Side-chain substitutions in a minibinder against a DUF3783 protein

Our target is a DUF3783 domain-containing protein from Clostridia.

Here is its sequence: MGKKVLLYEFKGIRLGQVHKALEKLPFEIRVVERQEYWMTLGYLAGLEGSPALGKRYDGPGMEQEMVVFAGFVGDDIDKTLKAFRENGLAGVGLKAVLTETNKNWNSLQLFEELKKEHAQMHGK

And here is the starting minibinder: SRPLTGEERAEYERNRAELAARLGISLEDADTLLAAMREGRYQHFIRDDDPDDEASRVYRISFAGVTVEFNIEENDLLWKVFEAYAAIEEEKAQ

Co-folded model of the target and the binder:
């Protein structure tokens, strides 16, 4: 699997800023569309053996931007987030890594887990 | 990749001990973390408490019922230790 950055809910200027930030880094950008939210994260990241579902998501979008890092190692995340900052991208709150644990989740499951994680990290 | 030299194995042992100390976990938990990472059996989230301050970045890994949070320097150490761990495990598989 190559190194991919899955993008959720980036629109207009902010999507353009991601493309500019990553233009010189060896990471593939995968813009995940709302109708794809039922697909597994593994499928979206291009993992072999992760088949497409024939099912389209018709519900509401996510309320926040989200980024998923696939195949990232070492300082790859640091490089990406530095590039985001240098290109005026701030406020991307939801960030996670694709793992064997979550590769069979869909994007909505990950989004809910990230929101839960944020609540726990900030206490009650 | 090639087998680690004796000096490289000694460096791994030192760095693993430093990693465990910095993360506030036992050597046993550090070994469990490294195994979980090799097998992908973990969750890994990233946040910035202050998006304008890179030092506020927190990496969070949950594995085998344990959660660790760490900064950018500790992330660099983790990957250095993991690369050596993976090489050692690859040697054992041969």
């Amino acid at each position: 699997m190559g190194k991919k950055v899955l993008l959720y809910e980036f629109k207009g200027i902010r999507l353009g800023q991601v493309h500019k930030a990553l233009e010189k880094l060896p990471f593939e950008i995968r813009v995940v569309e709302r109708q794809e939210y039922w697909m597994t994260l593994g499928y979206l990241a291009g993992l072999e053996g992760s088949p497409a579902l024939g099912k389209r998501y018709d519900g509401p979008g996510m309320e926040q931007e989200m980024v998923v890092f696939a195949g990232f190692v070492g300082d790859d995340i640091d490089k990406t987030l530095k590039a985001f900052r240098e290109n005026g991208l701030a406020g991307v709150g939801l960030k996670a890594v694709l793992t064997e644990t979550n590769k069979n989740w869909n994007s909505l499951q990950l989004f809910e887990e990230l929101k839960k994680e944020h609540a726990q990290m900030h206490g009650k | 990749s090639r087998p680690l030299t004796g000096e490289e194995r000694a460096e791994y042992e030192r760095n693993r001990a430093e990693l465990a100390a910095r993360l506030g976990i036992s050597l046993e938990d550090a070994d469990t973390l490294l195994a979980a990472m090799r097998e992908g059996r973990y969750q890994h989230f990233i946040r910035d408490d202050d998006p304008d301050d890179e030092a506020s970045r927190v990496y969070r890994i949950s594995f085998a019922g344990v959660t660790v949070e760490f900064n950018i320097e500790e992330n660099d150490l983790l990957w250095k230790v993991f690369e050596a761990y993976a090489a050692i495990e690859e040697e054992k598989a041969q």

All the structures and binding outcomes we discuss are computed predictions, not laboratory measurements.

We begin with two binder substitutions, D49L in a loop and S62R in the second strand. The computed result is much tighter binding. Neither old side chain has a lasting partner, whereas L49 rests against target H122 and R62 forms a salt bridge with target E117. Both pairings make chemical sense, but this comparison cannot divide the credit. We keep both, and this candidate becomes the incumbent, the design to beat.

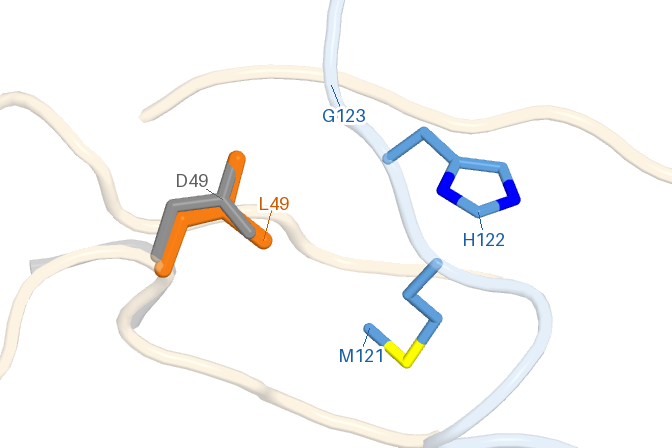
D49L near target M121, H122 and G123, with the old side chain gray, the new one orange and the target residues blue. These views use one predicted model apiece and draw its polar contacts as dashes; the discussion ignores those that don't recur across predictions.

After R62I, predicted affinity is essentially unchanged. Isoleucine gives up the salt bridge and only grazes target E117, so that charge pair seems dispensable. The incumbent keeps R62.

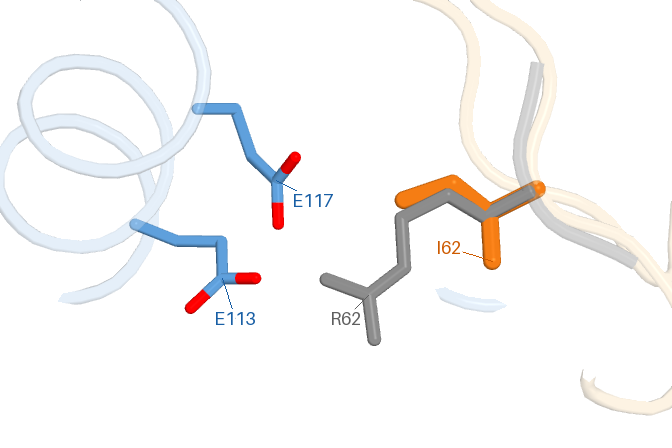
R62I beside target E113 and E117.

With H44Y, in the first strand, the binder is expected to hold the target about as well as the incumbent does. Both residues lie against target V97 and make a backbone-to-backbone hydrogen bond with it. The larger ring finds no new partner, and H44 stays.

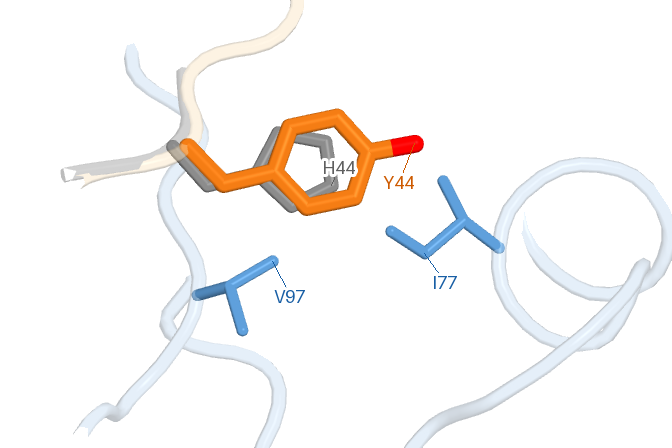
H44Y beside target I77 and V97.

For V58K, in the second strand, we compute much weaker binding. Valine sits against target M121, while lysine hardly engages it, and binder F45 loses touch with that methionine too. A flexible, charged side chain is probably a poor replacement for a compact hydrophobic one here. We keep V58.

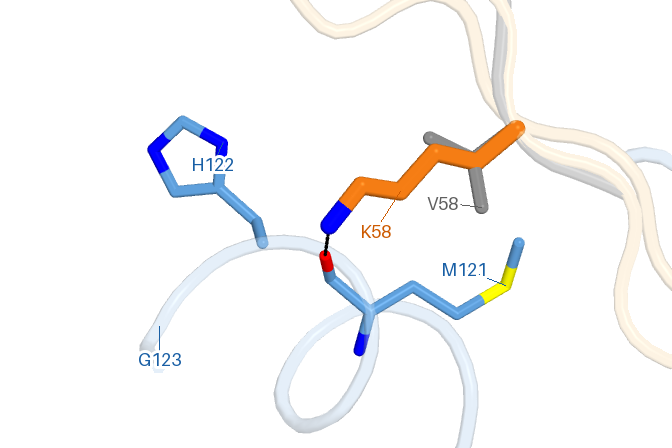
V58K near target M121, H122 and G123.

Predicted affinity after I46W is sharply reduced. In the incumbent, this first-strand isoleucine nestles among target F69, I77 and K95, and its backbone hydrogen-bonds to that of K95. With tryptophan, the binder cannot be placed reliably, so we have no new contacts to read. The likely trouble is too much bulk for the space, and I46 stays.

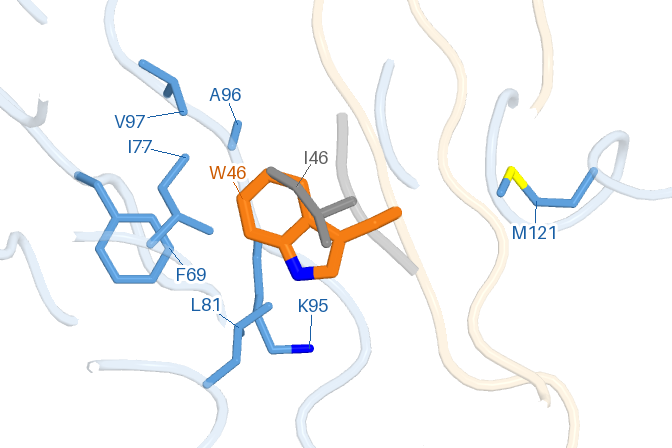
I46W among target F69, I77, L81, K95, A96, V97 and M121.

Now take R57E with R62I, both in the second strand. This candidate is predicted to bind far more loosely. Binder R57 has a salt bridge to target D78, although it sits near the like charge of target R85. Glutamate pairs with R85 instead and still touches target L81, while I62 leans on target E117 without a salt bridge. Since R62I alone makes little difference, suspicion falls on R57E: pairing with D78 seems worth more than pairing with R85. Neither substitution is kept.

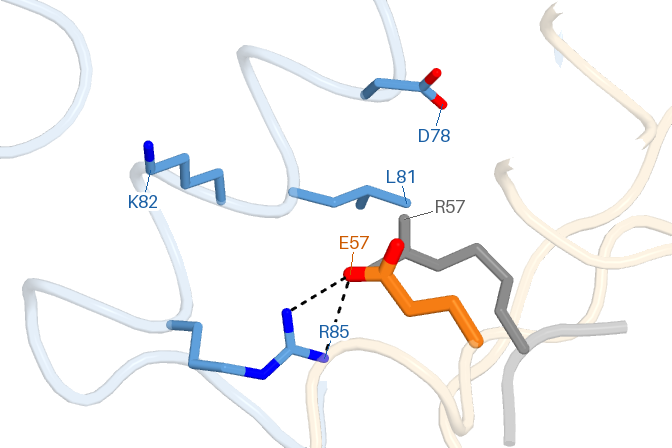
R57E near target D78, L81, K82 and R85.

For D53M in a loop and E69R in the third strand, the calculation gives much weaker binding. Methionine loses the aspartate's faint contact with target R85. Binder E69 skims the target's tail, from Q120 to K124, whereas arginine settles against K124. Both changes remove a negative charge near a positive target residue, which may be the cost, though we cannot separate them. The incumbent stands.

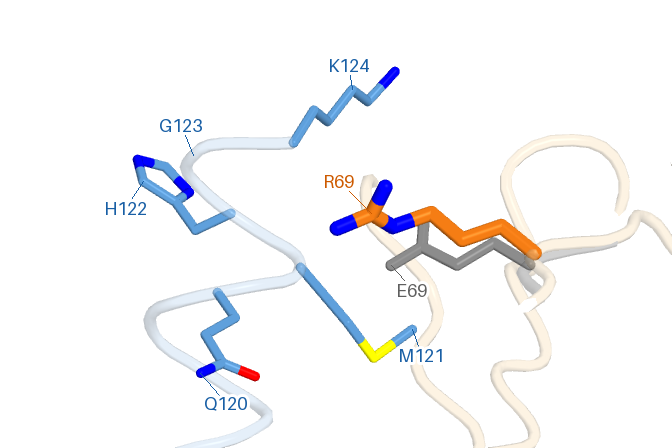
E69R near target Q120, M121, H122, G123 and K124.

Modelled affinity after R60S and E74Q falls steeply. From the second strand, binder R60 makes a salt bridge to target E117, hydrogen-bonds to Q120 and lies along M121; the short serine merely brushes E117. In the third helix, glutamine loses the salt bridge from binder E74 to target K124. Either loss could matter, and we carry neither substitution forward.

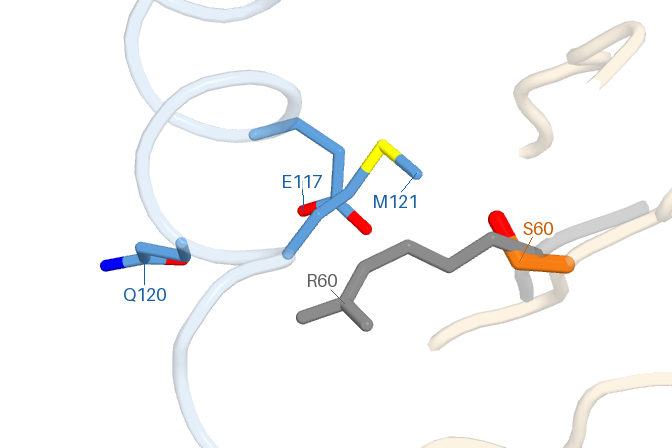
R60S beside target E117, Q120 and M121.

With G40Q in a loop and R47S in the first strand, the candidate is predicted to bind much like the incumbent. Glutamine preserves the backbone hydrogen bonds with target E100 and T101. Serine gives up the arginine's hydrogen bonds to the backbone of target H118 and M121, but still touches M121 and bonds to H122. Gains and losses may cancel, and the incumbent remains.

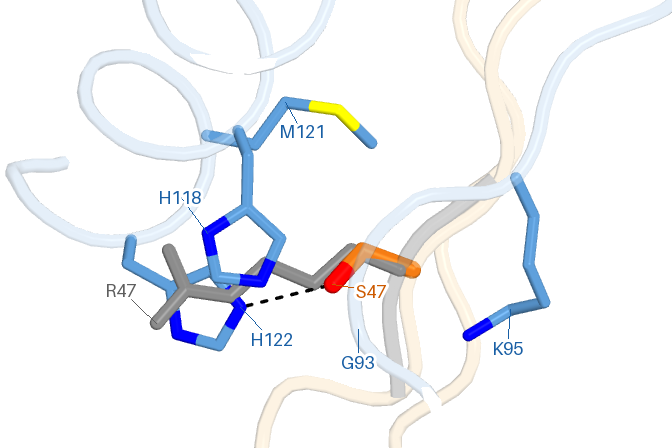
R47S near target G93, K95, H118, M121 and H122.

For F45M and R47K, both in the first strand, we compute weaker binding. Methionine meets the same target residues as phenylalanine, namely A96, L114, E117 and M121, and lysine reproduces the arginine's contacts with target H118 and M121. The contacts therefore don't explain the drop. A rigid ring may fill the space better, but neither change is tested alone, and neither is kept.

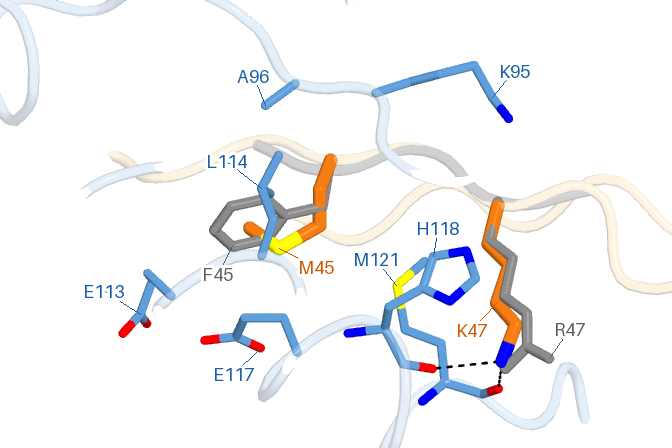
F45M and R47K among target K95, A96, E113, L114, E117, H118 and M121.

After the loop substitution R41E, predicted affinity is reduced. Arginine has only a glancing contact with target T101, and glutamate is similarly peripheral to E100 and T101. Repulsion from target E100 is plausible, though such faint contacts are thin evidence. R41 stays.

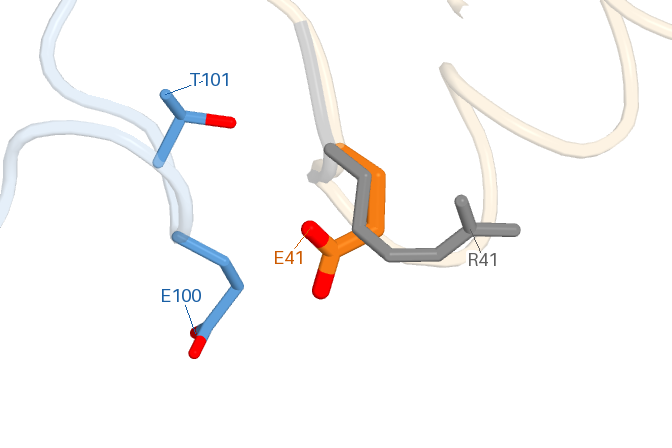
R41E beside target E100 and T101.

With R57Y, the binder is expected to hold the target more loosely. Tyrosine still lies against target L81, but offers D78 a hydrogen bond in place of a salt bridge. Taken with the glutamate candidate, this suggests that the site prefers a positive charge facing D78. We keep R57.

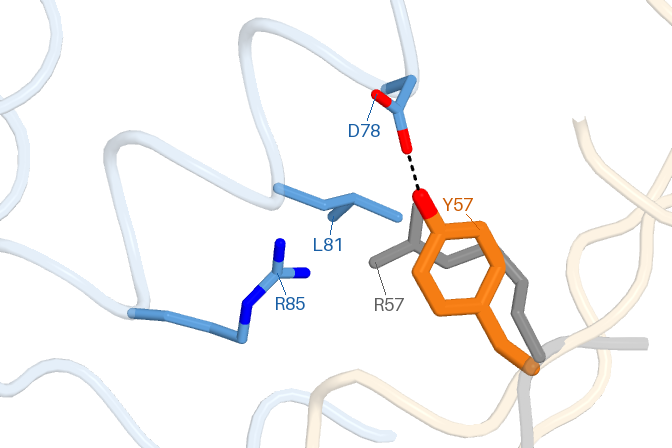
R57Y near target D78, L81 and R85.

For H44M, the computed result is tighter binding. Like histidine and tyrosine, methionine touches target V97 and preserves the backbone hydrogen bond; next door, binder Q43 gains a contact with target T101. The contacts at position 44 don't explain the gain, but a flexible, nonpolar chain may fit against valine better than either ring. This candidate becomes the incumbent.

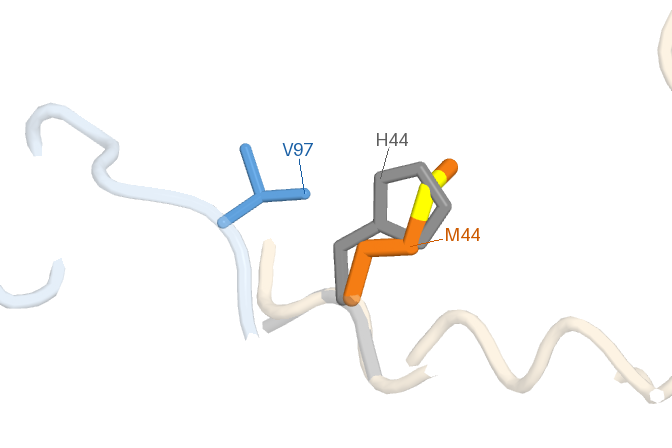
H44M beside target V97.

Predicted affinity after L49D, which restores the starting residue, is reduced against this new incumbent. Aspartate scarcely reaches target H122, where leucine sits snugly. Binder F45 also loses target M121, and binder R47 loses target H118. Here position 49 is isolated, so we can credit leucine with a contribution, probably through nonpolar contact with the histidine ring. L49 stays.

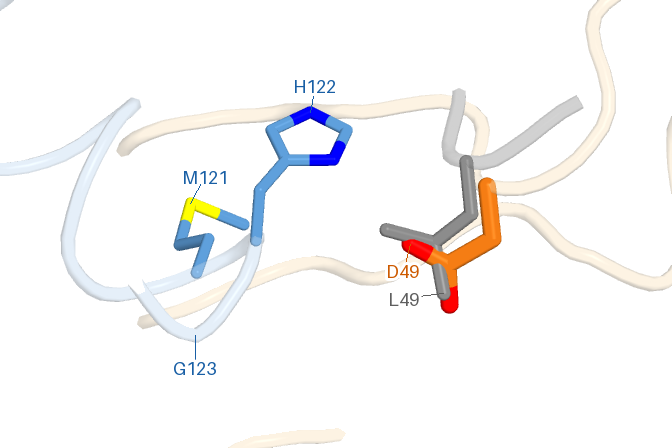
L49D near target M121, H122 and G123.

With Q43R in the first strand and Y59Q in the second, the candidate is predicted to bind far more loosely. In the incumbent, Q43 rests on target T101 and Y59 hydrogen-bonds to target D78. The candidate yields no trustworthy arrangement of the complex. Glutamine may be too short to reach D78, but the arginine could equally be responsible. We keep neither.

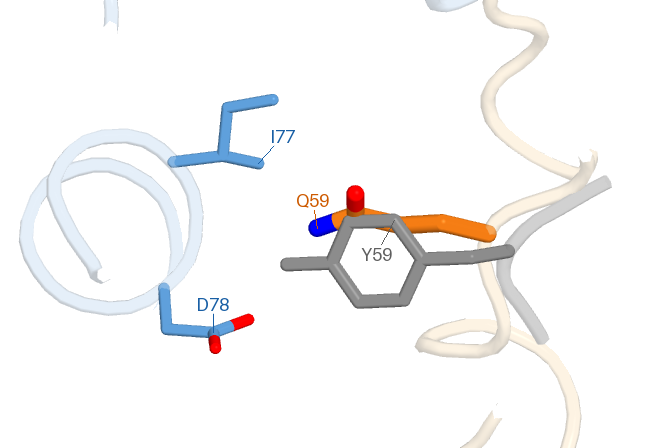
Y59Q near target I77 and D78, with the candidate laid onto the earlier design's pose.

For D48K, in the first strand, we compute much weaker binding. Aspartate only brushes target L81 and K95, yet with lysine the prediction settles on no dependable complex. Such light contacts hardly explain so large an effect, although a positive charge near target K95 could be repelled. D48 stays.

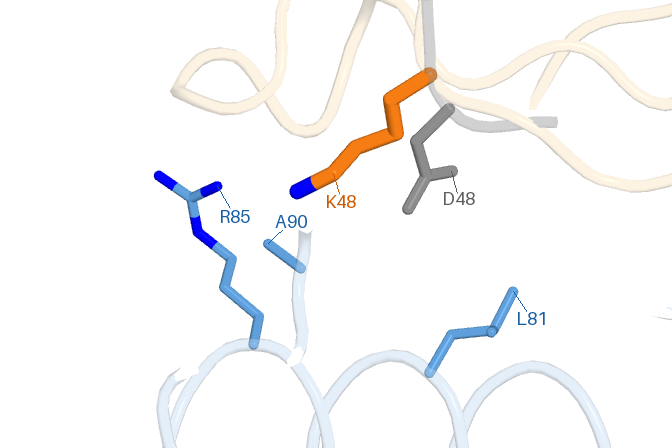
D48K near target L81, R85 and A90.

The best design overall thus carries H44M, D49L and S62R. It is predicted to bind much more tightly than the start, and its interface is modelled with confidence.

Here is its sequence: SRPLTGEERAEYERNRAELAARLGISLEDADTLLAAMREGRYQMFIRDLDPDDEASRVYRIRFAGVTVEFNIEENDLLWKVFEAYAAIEEEKAQ

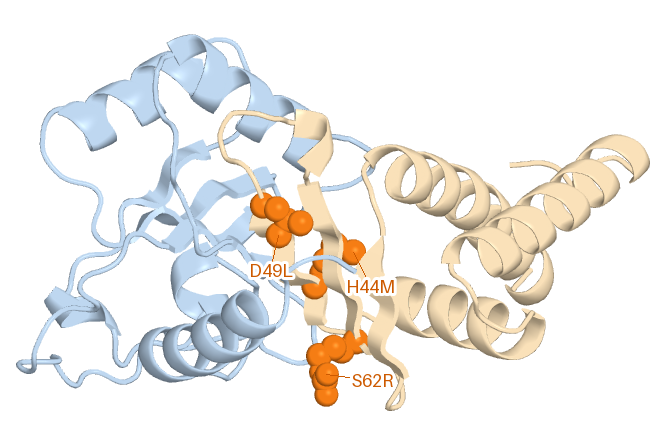
The whole final complex, with the target pale blue, the binder pale orange and the side chains that differ from the start as orange spheres.

So what does this target want? The predictions favor a binder whose first strand and preceding loop lay their backbone along target K95, V97 and T99 to T101. On that frame they favor fitted hydrophobic side chains: methionine at binder position 44 against target V97, isoleucine at 46 against F69 and I77, leucine at 49 against H122, and valine at 58 against M121. Phenylalanine at 45 probably belongs with them, though it is changed only as part of a pair.

Among the polar contacts, the predictions favor arginine at binder position 57, facing target D78. Paired substitutions also suggest keeping binder Y59 for D78, R60 for target E117 and Q120, and acidic residues near target K124. Binder position 62 is more forgiving, accepting arginine or isoleucine. What the predictions advise against is a bulky ring at 46, lysine at 58, aspartate at 49, and reversing the charge at 41, 48 or 57, even where the side chain seems to lie at the very edge of the interface.